# Designing a nanobody against a BMC domain-containing protein from Anaeroplasma

Target sequence: MEKIVLFSKESVDIDKIIDIELASDFGKYKRVIPAKWGVITILIYEEYYMRIESDLSVTIISDKRDSGTRVEVISAGGKKGMLAISAGAEKKAIMKVVDILKNEGFEVQED

Starting nanobody, numbered sequentially along the chain: QVQLQESGGGLVQAGGSLRLSCAASGSIYRVNNTGWYRQAPGKQRELLASISSNGYTSYADSVKDRFTISRDNAKNTVYLQINSLKPEDTAVYYCNSLVRLSRYDAEYYWGQGTQVTVSS

Predicted structure:
């Protein structure tokens, strides 16, 4: 499992951006959950990796508030320790999303 | 006004090469996914290659070993290098881009096409 957390001071609808950037690859699942202090959005998509003959699941959890937007990007379901190439597949899948968010002004958080 | 303009076509002998360009102009936030297509007279437009905003590429099997798609985001330009050309590659070549006009607004645009003619 790989996880990266990003933050922006802006209130950003990341689902709209991800819809544009990942078009036909997007959307095994989307849920928008209103809360008292903001909106939580959950996005899930799958990416097939032929070399490991396996799907990776990428989950994107956005906590959007007036004060800013916090996004968690999580990858799971890759094969572990069997192929050197498959060991990097989870990181690669996450980094597609991370790069999109960085281009929109998000910064990676270490905690 | 956003416009896509293809260039780099022309007449070339079989075995030759051309580099096609698809340049976007206008009020643009970002050029996103771009595809190169071709259409020969009497045939359907076919997808040859695509490239995502962050450089991920895909190719039709028929051109996979001869064509290379690339992009220069600073110039809002996508290229198609077409090598080892055959008479059956003769067609009008088009680009289609998803162009982001703002953070949340994007639309597809087609260029007008550039003619590629391959003589035997």
């Amino acid at each position: 499992m790989e996880k990266i957390v990003l933050f922006s001071k802006e209130s950003v609808d990341i689902d709209k951006i991800i819809d544009i950037e990942l078009a036909s690859d997007f959307g095994k699942y989307k849920r928008v959950i209103p809360a008292k202090w903001g909106v939580i959005t959950i996005l899930i998509y799958e990416e097939y990796y032929m070399r490991i003959e396996s799907d990776l699941s990428v989950t994107i959890i956005s906590d959007k508030r007036d004060s800013g937007t916090r996004v968690e990007v999580i990858s799971a379901g890759g094969k572990k320790g069997m192929l050197a190439i498959s060991a990097g597949a989870e990181k690669k899948a996450i980094m597609k999303v991370v790069d999109i968010l960085k281009n929109e002004g998000f910064e990676v958080q270490e905690d | 006004q956003v416009q896509l303009q293809e260039s780099g076509g022309g007449l070339v002998q079989a075995g030759g090469s051309l580099r096609l360009s698809c340049a976007a102009s206008g009020s643009i936030y970002r050029v996103n996914n771009t595809g190169w297509y071709r259409q020969a007279p009497g045939k359907q437009r076919e997808l040859l290659a695509s490239i995502s905003s962050n450089g991920y590429t895909s190719y039709a099997d028929s051109v996979k070993d001869r064509f290379t798609i690339s992009r220069d985001n600073a110039k809002n330009t996508v290229y198609l290098q077409i090598n080892s050309l055959k008479p059956e590659d003769t067609a009008v070549y088009y680009c289609n881009s998803l162009v982001r006009l703002s953070r949340y607004d994007a639309e597809y645009y087609w260029g007008q096409g550039t003619q590629v003619t391959v003589s035997s």

All structures and binding outcomes here are computed predictions rather than measurements.

## D105F

The first candidate, D105F in CDR3, is predicted to be tolerated, with no clear gain or loss. Both aspartate and phenylalanine only graze target I20, so the ring apparently finds little to grip. Binder Y56 picks up a contact with target K96, but the starting nanobody remains the template for further swaps.

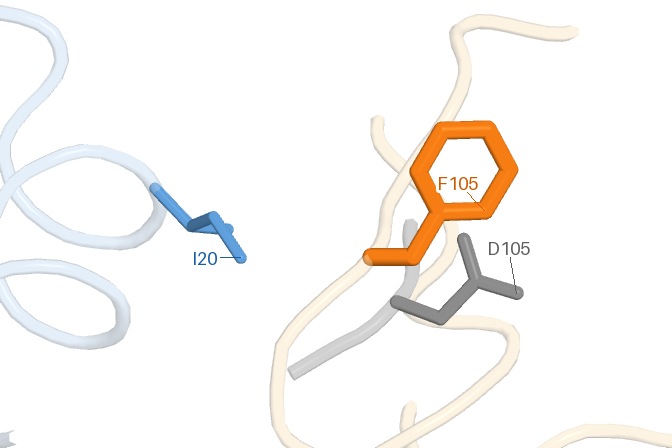
D105F beside target I20, with the old side chain gray, the new one orange and the target blue. Each close-up shows one of several predicted models, with close polar atoms joined by dashes; the text follows the consensus of the predictions, so the two can differ.

## S53D, R100N, R103E and Y104R

The calculation strongly disfavors this combination and finds no reliable pose. In the template, binder S53 hydrogen-bonds to target E21, while binder R100 and R103 form salt bridges with target E21, E10 and E104. Removing both arginines and adding two acids probably turns attraction into repulsion.

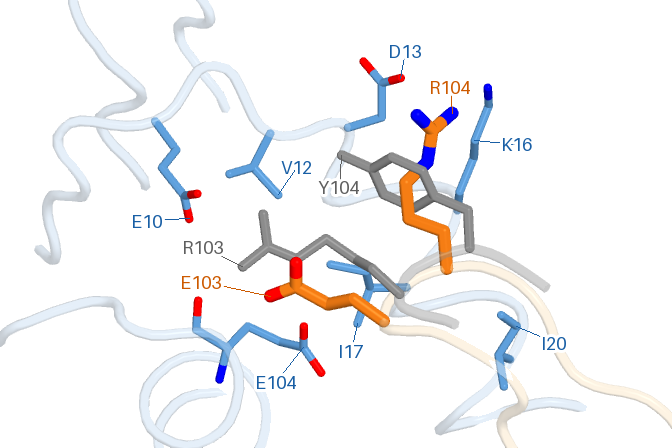
Y104R and R103E overlaid on the template's pose, near target E10, D13, K16 and E104.

## Y29L, N32K, L98F and Y104L

These swaps are predicted to be severely damaging, leaving the nanobody's placement uncertain. Leucine cannot reproduce the hydrogen bonds from binder Y29 to target E104 or from binder Y104 to the backbone of target D13. Those losses may matter, although no single swap can be blamed.

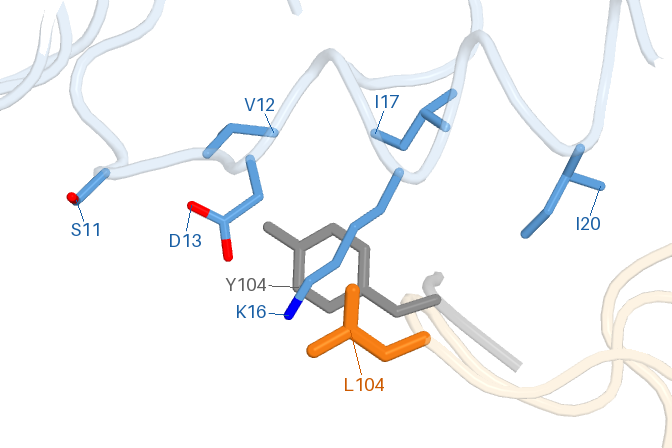
Y104L placed on the template's pose, beside target D13, K16 and I17.

## Y29Q, R30S, N33D and R100Y

This candidate is predicted to destabilize the complex greatly, and no convincing pose emerges. Binder R30 and R100 both pair with target E104 in the template. Neutralizing them while putting an aspartate near target E21 plausibly spoils the charge match.

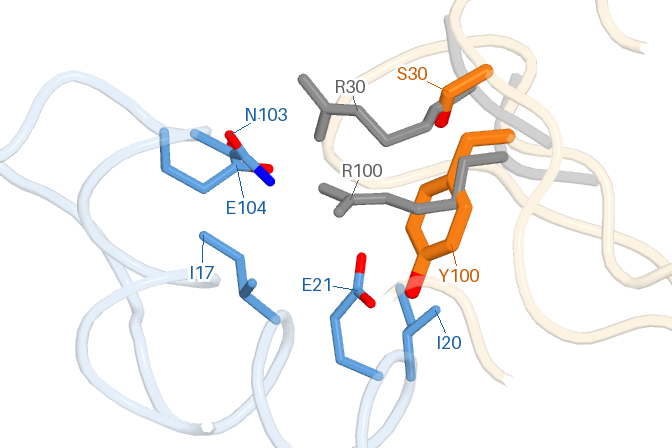
R100Y and R30S overlaid on the template's pose, near target I20, E21, N103 and E104.

## R30P, N32D, Y56N and Y104W

The set is heavily disfavored by the calculation, with no trustworthy structure to inspect. Proline cannot replace binder R30's salt bridge to target E104 or its hydrogen bond to the backbone of target N103. N32D may also repel target E21, the asparagine's hydrogen-bond partner.

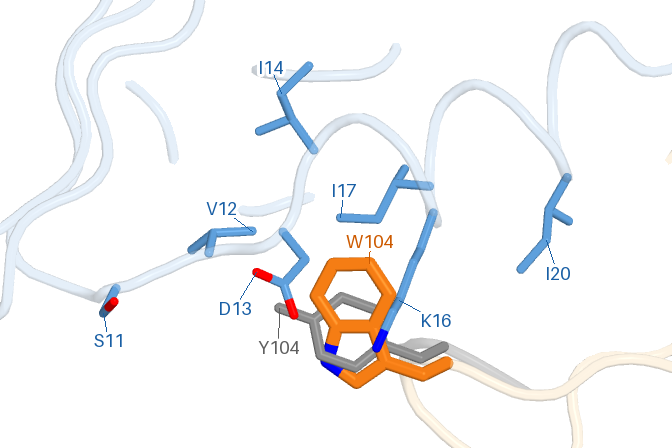
Y104W placed on the template's pose, beside target D13, K16 and I17.

## N32R

On its own, N32R in CDR1 is predicted to be highly damaging. Where asparagine makes a hydrogen bond to target E21, arginine forms a salt bridge, packs against that residue and bonds to its backbone. These attractive-looking contacts do not explain the result, though such a long side chain may be hard to accommodate here.

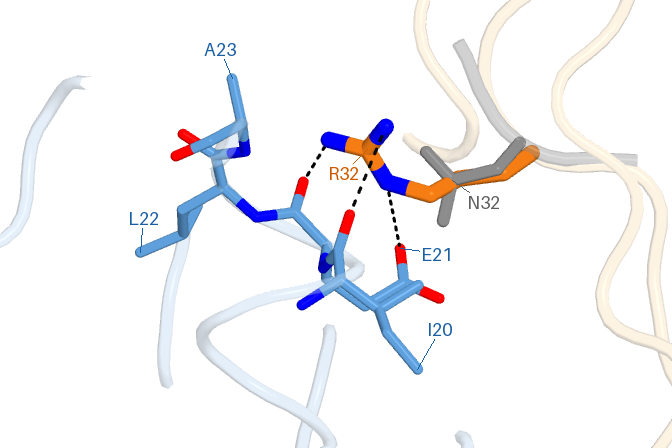
N32R with target I20, E21, L22 and A23.

## N54V

N54V, in CDR2, is predicted to stabilize the complex. The asparagine only brushes target K96, whereas valine rests against D99 and N103 on the same target helix. Even polar residues have carbon surfaces, and a compact hydrophobic side chain probably covers them better. Although binder Y29 loses its hydrogen bond to target E104, this candidate becomes the template.

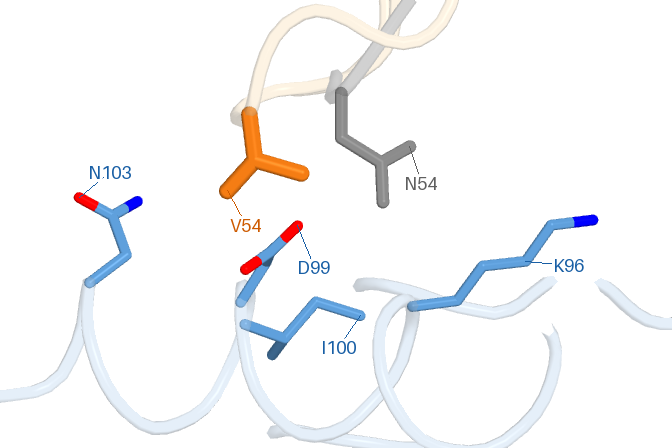
N54V with target K96, D99, I100 and N103.

## S53Y

The calculation disfavors S53Y, also in CDR2. Serine's hydrogen bond to target E21 gives way to tyrosine packing against target N103, which binder V54 then stops touching. The ring seems to sacrifice a polar contact only to take over its neighbor's place, and the template keeps serine.

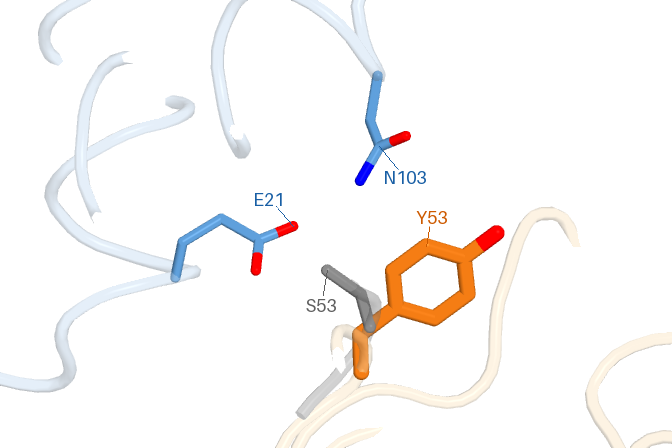
S53Y with target E21 and N103.

## N32T, Y56W, S102T and D105S

Together, these swaps are predicted to be advantageous. In the template, CDR2 residue Y56 lies against target K96 and D99 and hydrogen-bonds to the latter. Tryptophan preserves that bond while spreading across target K92, M95 and K96, whose long side chains suit a broad aromatic ring.

Binder T32 packs against target E21 in place of a hydrogen bond. In CDR3, position 102 still makes no lasting contact, and 105 still only skims target I20. Tryptophan's share of the gain cannot be separated from the rest, and all four swaps enter the template.

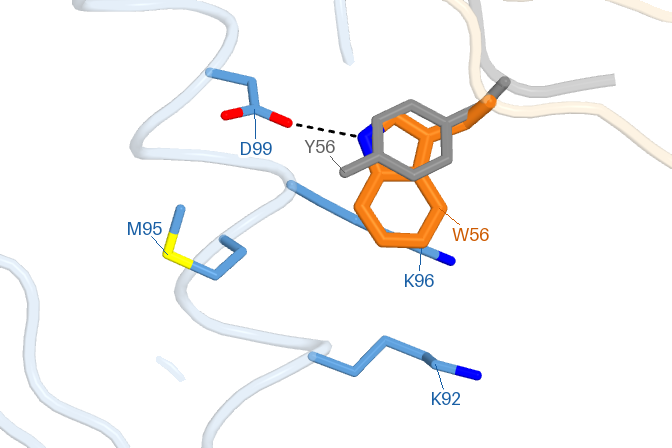
Y56W with target K92, M95, K96 and D99.

## S53Y, W56Q, R100N and Y104R

Against the new template, this group is predicted to be very damaging and yields no dependable pose. It repeats the disfavored S53Y, removes binder R100's charge and strips the aromatic rings from binder positions 56 and 104. Both CDR2 and CDR3 probably lose their footing.

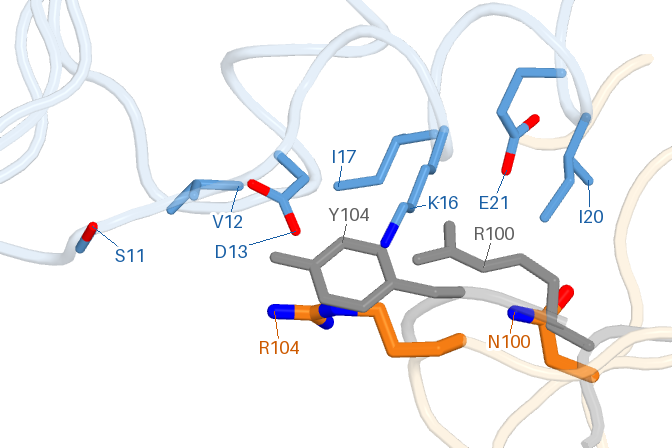
Y104R and R100N overlaid on the template's pose, near target D13, K16, I20 and E21.

## Y29A, S53T, W56S and R100Y

A large destabilization is predicted for these swaps, with the binding geometry unresolved. Serine is too small to cover the target helix as binder W56 does, and tyrosine cannot supply binder R100's salt bridges. Either loss could contribute.

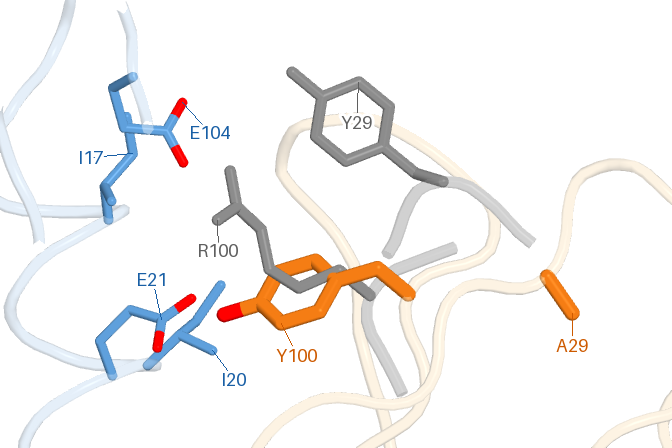
R100Y and Y29A placed on the template's pose, near target I20, E21 and E104.

## Y29L, R30K, V54A and R100K

This candidate is strongly disfavored by the calculation. Binder K100 retains the arginine's contacts, but binder K30 leaves target N103 and E104 for E21. The pose shifts, binder A54 sits against target K96, and binder W56 loses its packing along that helix. Preserving charge appears insufficient when side-chain shapes change.

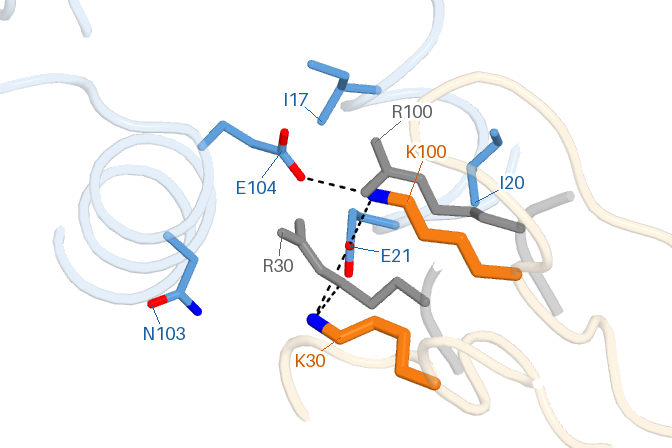
R100K and R30K with target I20, E21, N103 and E104.

## R103D

The single CDR3 swap R103D is predicted to destabilize the complex sharply. Arginine bridges target E10 and E104, bonds to the latter's backbone and leans on target V12. Aspartate merely grazes target I17, and binder R30 also loses its bond to the backbone of target N103. A short acid likely has both the wrong reach and the wrong charge for this site.

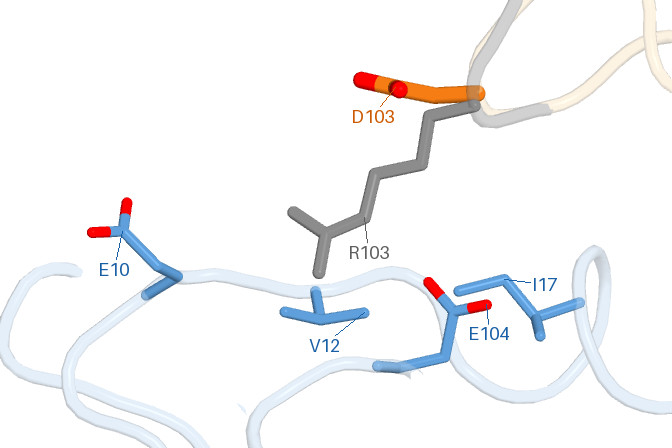
R103D with target E10, V12, I17 and E104.

## T32I, N33S, L98I and R100L

The calculation disfavors this more hydrophobic set by a wide margin. The nanobody adopts another pose, meeting target I33, W37, I40 and I61. Losing binder R100's salt bridges may help release it from the original site around target I20 and E21, and the new packing apparently fails to compensate.

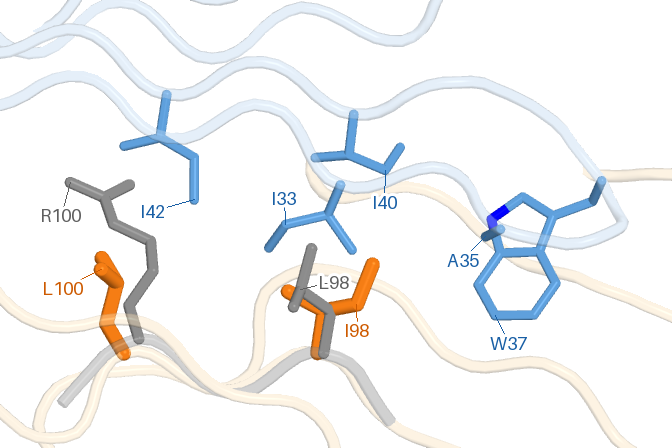
R100L and L98I near target I33, W37, I40 and I42, with the template overlaid on the new pose.

## Y29N, R100V, R103S and Y104K

Severe damage is predicted for this combination. The pose changes, binder V100 scarcely reaches target I20, and the other new residues find no stable partner. CDR3 probably cannot spare both arginines along with the tyrosine that covers target D13, K16 and I17, and the template stays unchanged.

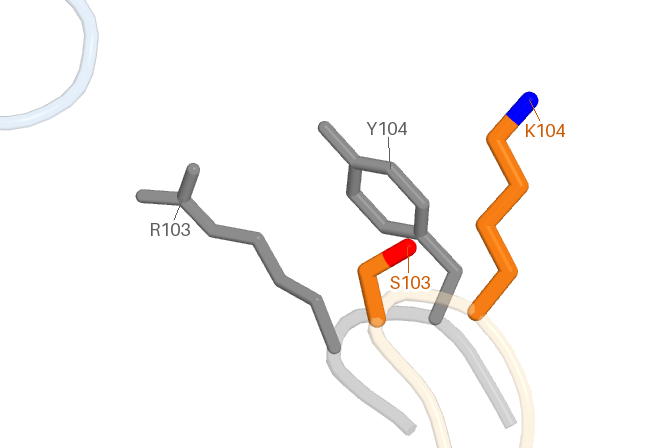
Y104K and R103S with the template overlaid on the new pose and no target residue close enough to draw.

## R30N, V54E, L98F and R100D

These swaps are predicted to destabilize the complex substantially, and no credible pose is found. R30N removes a positive charge beside target E104, while V54E and R100D introduce acids near target D99 and E21, respectively. Repulsion is a likely contributor.

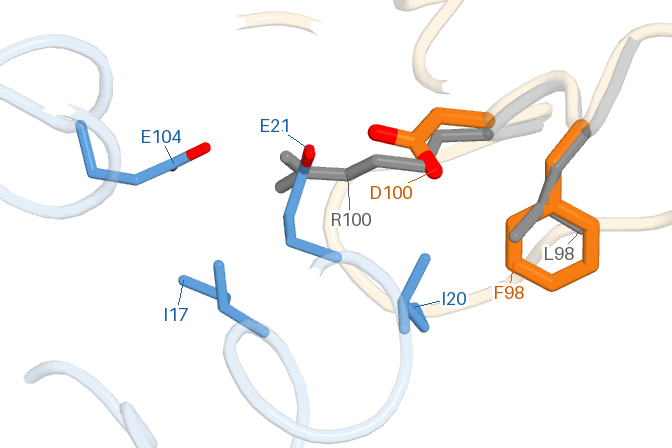
R100D and L98F placed on the template's pose, near target I17, I20, E21 and E104.

## What this target wants from a binder

The best design carries N32T, N54V, Y56W, S102T and D105S. The calculation strongly favors it over the start, with moderate confidence in its modelled interface.

Final nanobody: QVQLQESGGGLVQAGGSLRLSCAASGSIYRVTNTGWYRQAPGKQRELLASISSVGWTSYADSVKDRFTISRDNAKNTVYLQINSLKPEDTAVYYCNSLVRLTRYSAEYYWGQGTQVTVSS

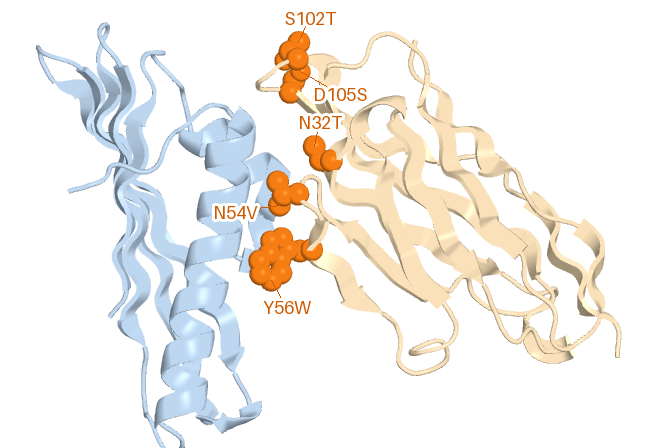
The final complex, with the target pale blue, the binder pale orange and side chains changed from the start as orange spheres.

The predictions favor arginines at binder positions 30, 100 and 103, facing the acidic patch of target E10, E21 and E104. The evidence is clearest for R103, the only one changed alone. Nearby, binder Y104 lays an aromatic ring over target D13, K16 and I17, while binder L98 and A106 offer nonpolar surfaces to target I20.

Along the target helix from K92 to N103, the calculation prefers a compact hydrophobic valine at binder position 54. A broad tryptophan at 56 also fits, though it is favored only as part of a group. Around target E21, the preferred binder residues are small and polar: T32, N33 and S53.

The predictions argue against acids facing the target's glutamates, bulky side chains at binder positions 32 and 53, and replacing several anchoring residues at once.